# Antibody side chains at the surface of a DUF2470 protein

The target was a DUF2470 domain-containing protein from Actinomycetes, possibly a single domain of it.

Target sequence: MNPFTPDVVTAIMRHMNGDHADDCRVICQGLGRQPGATAAAMTGMDAAGMEFEATVDGAPVPVRVPFRATLTERRQVRAEAAWMYRESCALLGVTPRPDAS

Starting antibody Fv, numbered sequentially along each chain: VH: EVQLQESGPSLVKPSQTLSLTCSVTGDKISRYLQSWIRKFPGNKLEYMGYISILAKTNYHPSLKSRISITRDTSKNQYYLQLNSVTTEDTATYYCASKPPWVWGAGTTVTVSS VL: DIVLTQSPATLSVTPGDSVSLSCRASQSIDDVLHWYQQKSHESPRLLIKYADELESGIPSRFSGSGSGTDFTLSINSVETEDFGMYFCQQAESKPRTFGGGTKLEIK

Here is the predicted structure of the unmutated complex.
Amino acid sequence: MNPFTPDVVTAIMRHMNGDHADDCRVICQGLGRQPGATAAAMTGMDAAGMEFEATVDGAPVPVRVPFRATLTERRQVRAEAAWMYRESCALLGVTPRPDAS
Amino acid sequence: EVQLQESGPSLVKPSQTLSLTCSVTGDKISRYLQSWIRKFPGNKLEYMGYISILAKTNYHPSLKSRISITRDTSKNQYYLQLNSVTTEDTATYYCASKPPWVWGAGTTVTVSS
Amino acid sequence: DIVLTQSPATLSVTPGDSVSLSCRASQSIDDVLHWYQQKSHESPRLLIKYADELESGIPSRFSGSGSGTDFTLSINSVETEDFGMYFCQQAESKPRTFGGGTKLEIK
Repeated sequence: MNPFTPDVVTAIMRHMNGDHADDCRVICQGLGRQPGATAAAMTGMDAAGMEFEATVDGAPVPVRVPFRATLTERRQVRAEAAWMYRESCALLGVTPRPDAS
Repeated sequence: EVQLQESGPSLVKPSQTLSLTCSVTGDKISRYLQSWIRKFPGNKLEYMGYISILAKTNYHPSLKSRISITRDTSKNQYYLQLNSVTTEDTATYYCASKPPWVWGAGTTVTVSS
Repeated sequence: DIVLTQSPATLSVTPGDSVSLSCRASQSIDDVLHWYQQKSHESPRLLIKYADELESGIPSRFSGSGSGTDFTLSINSVETEDFGMYFCQQAESKPRTFGGGTKLEIK
């Protein structure tokens, strides 16, 4: 019951884990409720949420962050990931990085 | 759903310490960043500081020598302590959450002899 | 500290008018700018996050725009419930700061 194909999920994971690896850590610390996370990587997603593996005290910890709504399109995932990052920054009291163009 | 209520004295004398409590219902304060903000006469707002979900504090530089923000997660409360007040500290004090996207009702504190 | 200058200080309008409120930052704050409304005897209410993200439950007649140093809050067809104070707030740089406010009042 995942409307996103494996190819789409892989592409999203590649983008998040390549250019946005620090975003994954911030999301896990904030919305993911793992304040001790020192690193994280996206490991999957479905229409309802995004999944990560965080490093906490040197050990892997699975983390799931639900989306605000059921998503069916890739552009919705991009927007929701951006929101998850910014919301997590707000919870941590850190300034979000500016968008790169 | 998250609701905040400030409590504390309405009158404090110069040189004393102002102590306020923010009581939170609807969710655990450990889940959100908690802030104190004040509104001076004339409608000027000042962001006094916060305590993050990591329990790390950040204070406005002009207040840093005399402000303390703390929390008690077992009581679901957080606190403002402002030392050595003057009449310039007269204001309405708000607690806020998420950061300051959800605000309490505010409590007016007058600093006067 | 980043200074946020709001203009005009007071804006007198008739219900049904459309208005724009300005917030100008003393240096770039990217889009980390939030808008609040405060009516008499009420606590502030968040309207817009990150310059243009309308908060859930806020009427669609409110919108925000801008980035860098110049930001605008727009109200299309002002209703009687919209009168009150409007504040912008930046969280790009510490200390976090507010603008001086714009009072929206009935003409």

None of these antibodies was made or assayed, so every structure and every effect on binding is a computational prediction.

## Loops facing the target's R33 and its R86 to T95 stretch

The first design, light-chain A91T, was predicted to bind worse than the starting antibody. A91, in CDR-L3, had hydrogen-bonded through its backbone to target T95. Threonine can keep such a bond in principle, and because the variant could not be placed reliably on the target, the cause remained unclear.

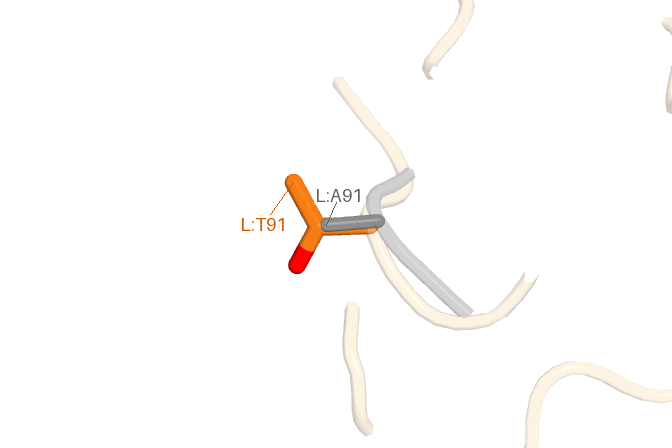
Light-chain A91T is overlaid on the earlier pose, with the old side chain gray and the new one orange; target residues, blue in these close-ups, are too distant to appear. These views use one predicted model apiece and draw its polar contacts as dashes; a bond that most other predictions lack is treated as absent in the text.

Heavy-chain R31E+P99N with light-chain K94T+R96Q was predicted to be damaging. Heavy-chain R31 had rested against target R33 and made a backbone hydrogen bond to it, while P99 lay against target A90. Both light-chain residues had only grazed target G93. Glutamate might seem a better neighbour for R33 than another arginine, but the combined changes left the pose uncertain and the charge reversal could not be judged alone.

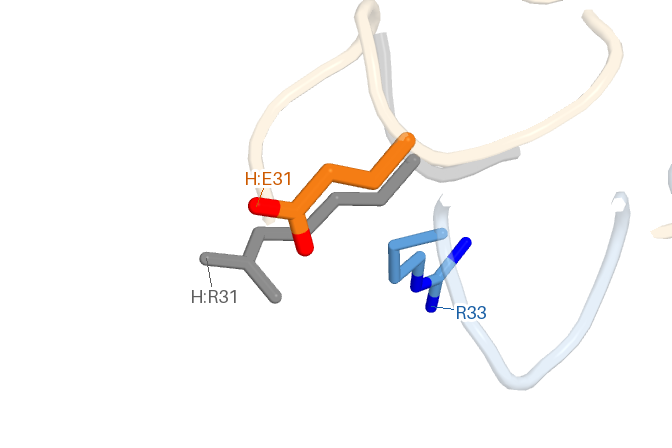
Heavy-chain R31E is superimposed on the earlier pose beside target R33.

Worse binding was also predicted for heavy-chain L33I+S52G+W101F with light-chain D31W. The three heavy-chain residues had lain against target L91, L92 and A90, respectively, and light-chain D31 had formed a salt bridge with target R86. Tryptophan cannot supply that charge, although with no dependable model of the complex, any of the changes could have been responsible.

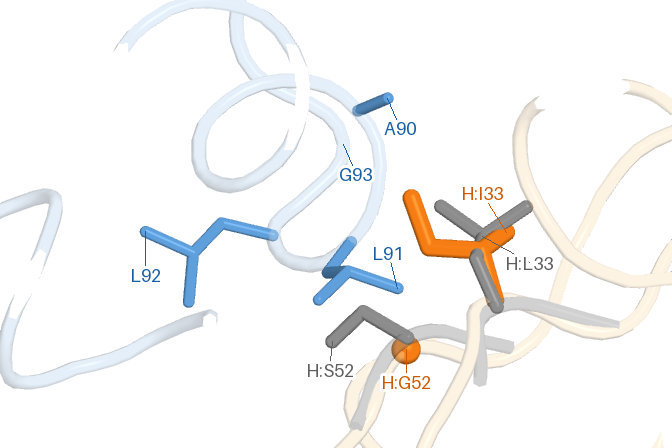
Heavy-chain L33I+S52G is overlaid on the earlier pose with target A90, L91, L92 and G93.

Heavy-chain S52Y, on its own, was predicted to be damaging. The small serine in CDR-H2 had sat directly against target L92. No trustworthy pose emerged for the tyrosine variant, but an aromatic ring may have needed more room than this site offered.

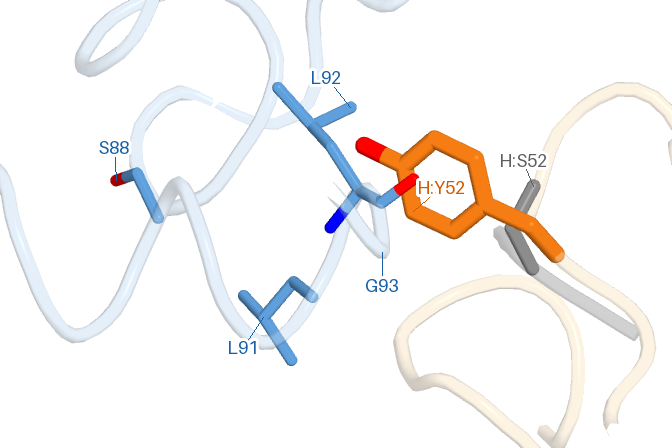
Heavy-chain S52Y is shown on the earlier pose near target S88, L91, L92 and G93.

The heavy-chain W101S design was predicted to bind worse. This CDR-H3 tryptophan had covered target A90, and serine offers little nonpolar surface in its place. The variant's placement was uncertain, so the loss could have reflected either that missing contact or weaker support for the loop.

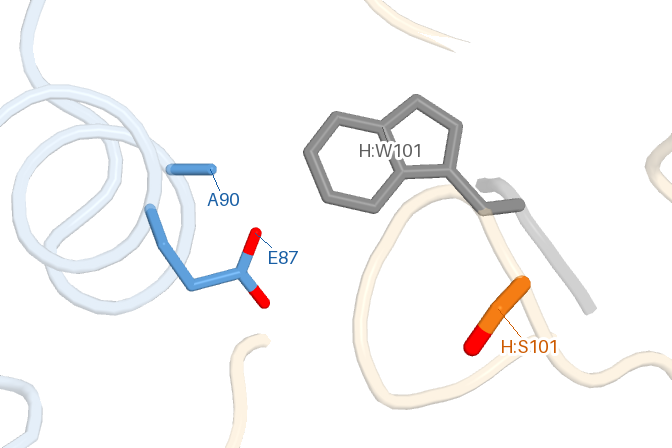
Heavy-chain W101S is shown with target E87 and A90.

## CDR-H2 and the light-chain side of the interface

Combining heavy-chain L33V+L54F with light-chain Y50R+S93G was predicted to be damaging. Heavy-chain L33 had met target L91, and L54 had lain against target P35 and L92. Light-chain Y50 had rested on target R86 and hydrogen-bonded to its backbone, whereas S93 had no consistent partner. An arginine beside R86 could be repelled, but an unresolved pose and simultaneous changes left that a conjecture.

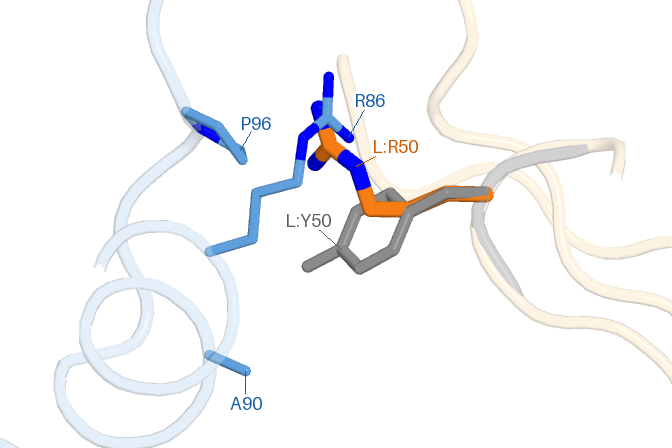
Light-chain Y50R is overlaid on the earlier pose with target R86, A90 and P96.

For light-chain S93R, the prediction was worse binding. The serine had made no lasting contact with the target, and the arginine variant could not be positioned with confidence. The contacts did not explain this result.

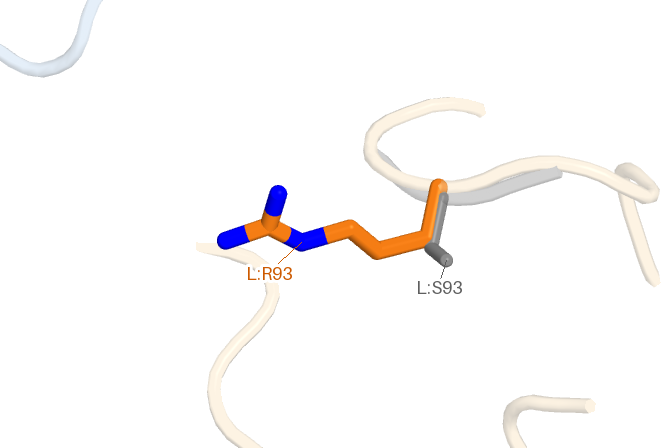
Light-chain S93R is superimposed on the earlier pose, with no target residue near enough to draw.

Light-chain S93N was likewise predicted to be damaging, again without a reliable pose. Since a modest, neutral side chain also fared poorly, charge alone was an unlikely explanation. The serine may have helped to shape CDR-L3, whose neighbouring residues bonded to target T95.

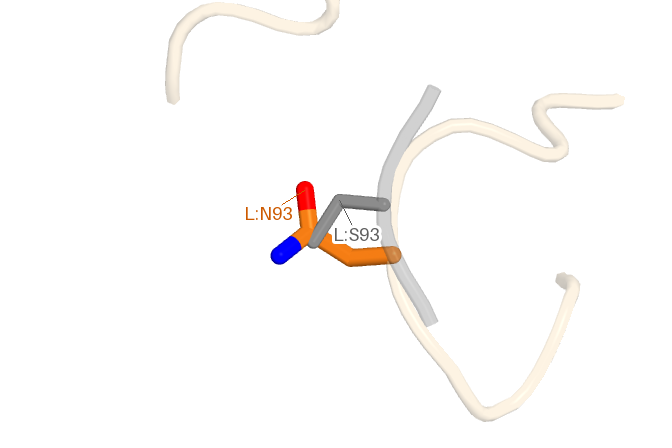
Light-chain S93N is shown with no target residue within drawing range.

With heavy-chain S52I, the antibody was predicted to bind worse. Isoleucine might appear a natural partner for target L92, which the serine had touched, yet the model settled on no convincing arrangement. Together with the tyrosine result, this suggested that bulky, largely nonpolar side chains fitted the position poorly.

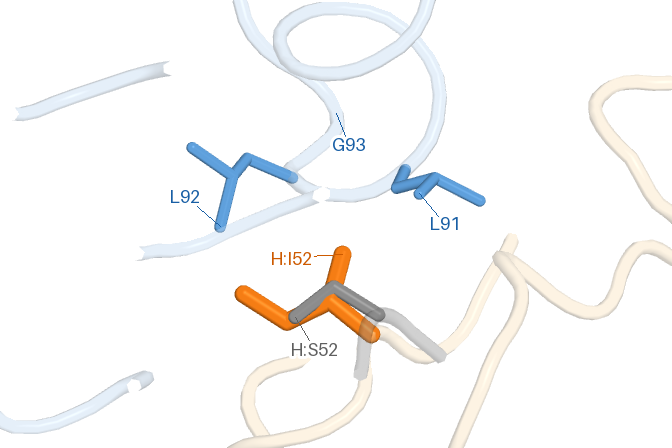
Heavy-chain S52I is overlaid on the earlier pose beside target L91, L92 and G93.

The light-chain D31H change was predicted to be damaging. It replaced the CDR-L1 carboxylate that had paired with target R86 by a mostly neutral ring. Although the variant's pose was uncertain, loss of the salt bridge was a plausible cause, consistent with the earlier design containing D31W.

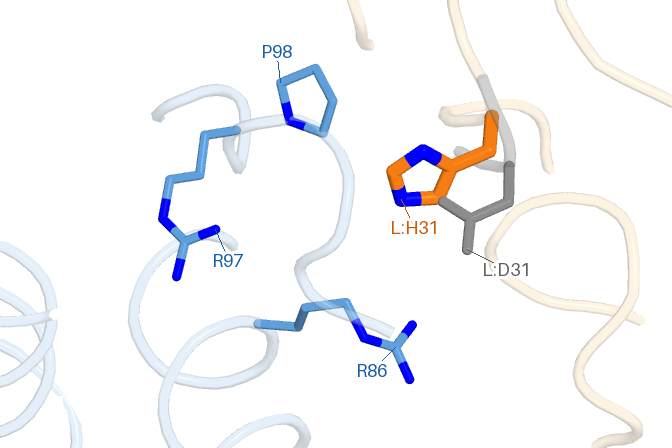
Light-chain D31H is shown with target R86, R97 and P98.

Heavy-chain Y32F+I53R+L54Y with light-chain E92V was predicted to bind worse, so the starting antibody remained the running best. Heavy-chain Y32 had only brushed target R33 and L91, while I53 and L54 together had covered target L91, L92 and P35. Light-chain E92 had made a backbone hydrogen bond to target T95. Putting a charge and a larger ring against the nonpolar patch may have been costly, but no credible pose was available and the changes could not be separated.

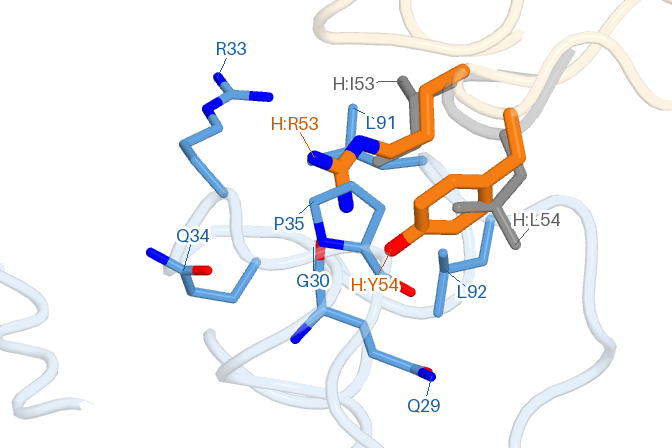
Heavy-chain I53R+L54Y is overlaid on the earlier pose among target Q29, G30, R33, Q34, P35, L91 and L92.

## Contacts at the target's P96 and P35

Light-chain V32L was predicted to be strongly advantageous and became the running best. Valine in CDR-L1 had scarcely reached target P96, whereas the longer leucine lay against the proline ring. Elsewhere, heavy-chain I53 gained a backbone-to-backbone hydrogen bond with target L91. One extra carbon apparently filled a nonpolar gap, and may have helped the whole antibody to settle against the target.

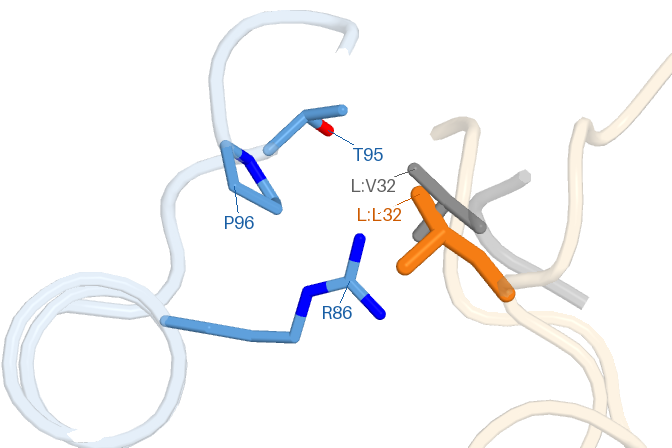
Light-chain V32L is shown with target R86, T95 and P96.

Added to that design, heavy-chain L54A was predicted to bind better and was carried forward. Leucine had pressed against target P35 and L92, which alanine only skimmed, and the salt bridge between light-chain K49 and target E87 also disappeared. These losses did not explain the gain. Relief of crowding was one possibility, compatible with the poorer designs that had included phenylalanine or tyrosine here.

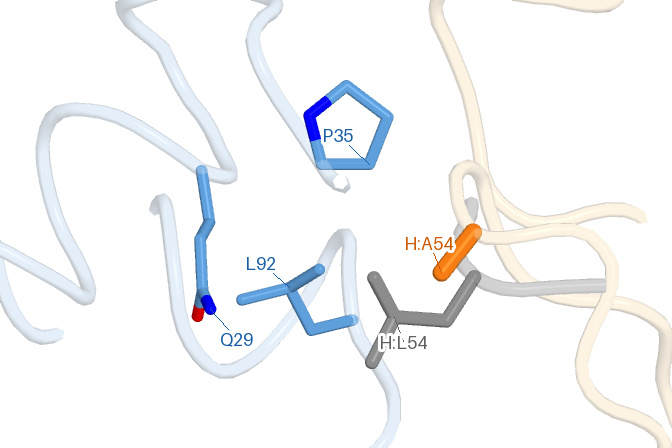
Heavy-chain L54A is shown with target Q29, P35 and L92.

## Around the target's L92, G93 and R86

Heavy-chain S52N+K98T with light-chain A91T+R96W was predicted to be advantageous, and all four changes entered the running best. Heavy-chain N52 kept serine's contact with target L92 and added a hydrogen bond to its backbone, as a compact amide is well suited to do. Light-chain W96 lay against target G93, which arginine had only grazed. Glycine leaves its backbone exposed, so a flat ring can approach closely.

Heavy-chain T98, like the lysine before it, touched the target only lightly. The same held at light-chain position 91, where alanine had by now retained only a marginal contact with target T95. Heavy-chain P99 gained contacts with target E87 and L91, while I53 lost its backbone bond to target L91. No single change could be credited, and A91T, predicted to be damaging in the starting antibody, may have been either accommodated or outweighed here.

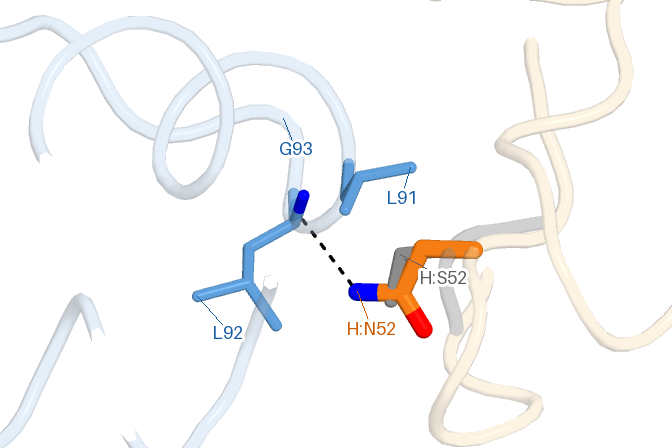
Heavy-chain S52N is shown with target L91, L92 and G93.

Far worse binding was predicted for heavy-chain N52D with light-chain D30S+L32D+E92Y. Aspartate lacks asparagine's side-chain hydrogen-bond donor, and heavy-chain D52 lost the bond and most of the contact with target L92. Light-chain D32 gave up leucine's close fit against target P96, and S30 lost a faint contact with target P98. Light-chain Y92 kept the backbone bond to target T95.

Heavy-chain I53 also parted from target G30. New interactions of light-chain E53 with target R86 (a salt bridge) and light-chain T91 with target T95 (a backbone hydrogen bond) did not compensate. The carboxylates beside nonpolar residues were the likeliest culprits, although neither was tried alone.

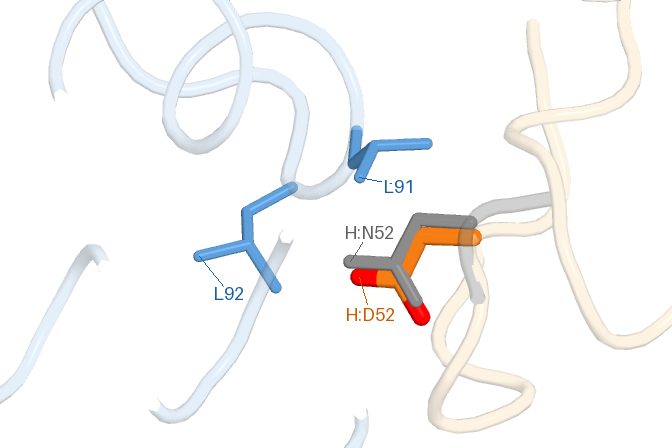
Heavy-chain N52D is shown beside target L91 and L92.

Heavy-chain Y32H+Y50A+T98S with light-chain K94I was predicted to be severely damaging. In the running best, heavy-chain Y50 and light-chain K94 both hydrogen-bonded to the backbone of target G93, and the tyrosine also lay against it. Neither replacement held any lasting contact, though heavy-chain L33 now reached G93. Heavy-chain positions 32 and 98 were peripheral before and after, so the loss of polar partners for G93 probably mattered most.

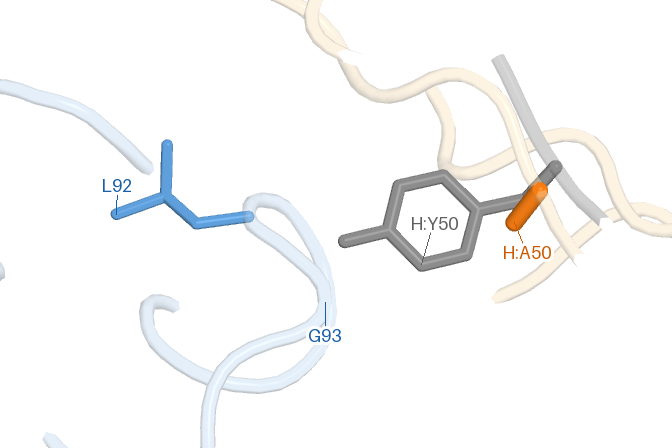
Heavy-chain Y50A is shown with target L92 and G93.

Light-chain Y50V was predicted to be tolerated, with essentially unchanged binding, and the running best kept its tyrosine. In this background the ring rested on target R86 without its original hydrogen bond, and valine made only glancing contact. The aromatic contact therefore appeared to contribute little.

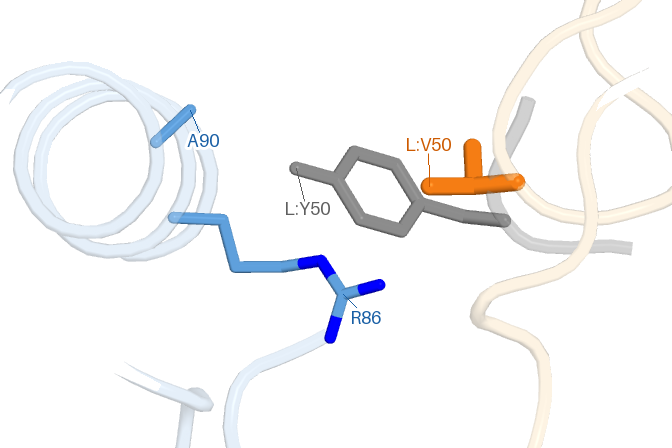
Light-chain Y50V is shown with target R86 and A90.

## The interface as a whole

The best design overall carried heavy-chain S52N+L54A+K98T and light-chain V32L+A91T+R96W. It was predicted to bind far better than the starting antibody, with a confidently modelled interface.

Final sequence: VH: EVQLQESGPSLVKPSQTLSLTCSVTGDKISRYLQSWIRKFPGNKLEYMGYINIAAKTNYHPSLKSRISITRDTSKNQYYLQLNSVTTEDTATYYCASTPPWVWGAGTTVTVSS VL: DIVLTQSPATLSVTPGDSVSLSCRASQSIDDLLHWYQQKSHESPRLLIKYADELESGIPSRFSGSGSGTDFTLSINSVETEDFGMYFCQQTESKPWTFGGGTKLEIK

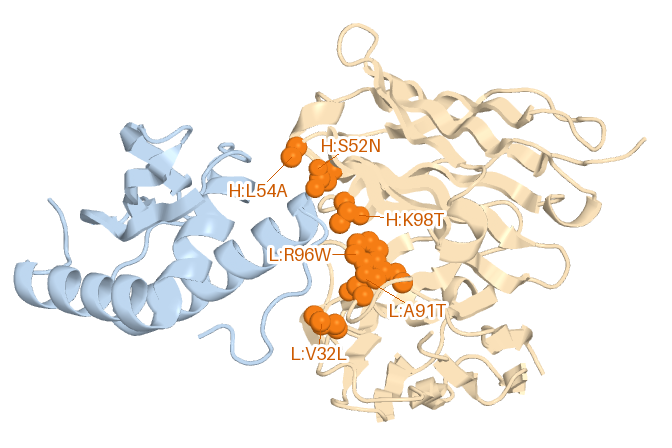
The final complex is shown with the target pale blue, the antibody pale orange and the changed side chains as orange spheres.

The predictions favored a binder that covered the target's L91, L92 and P96 with well-fitted nonpolar groups and offered hydrogen bonds to the backbone of L92 and G93. The clearest single preference was for leucine at light-chain position 32, against target P96. On the heavy chain, L33, I53 and P99 surrounded target L91, with a compact donor, N52, beside target L92 and a small side chain favored at position 54. Target G93 was met by heavy-chain Y50 and light-chain K94 and W96, although their support came only from combined changes.

At the edges, the predictions favored an acidic light-chain D31 opposite target R86, while the neighbouring light-chain Y50 appeared replaceable by valine. Heavy-chain R31 and light-chain E92 made backbone bonds to target R33 and T95, which say little about the side chains required. The changes to avoid were bulky nonpolar residues at heavy-chain position 52 and, at least in the starting antibody, serine for heavy-chain W101 or arginine or asparagine for light-chain S93. More tentatively, the predictions argued against charges facing the target's leucines or P96, and against removing the hydrogen-bond donors around G93.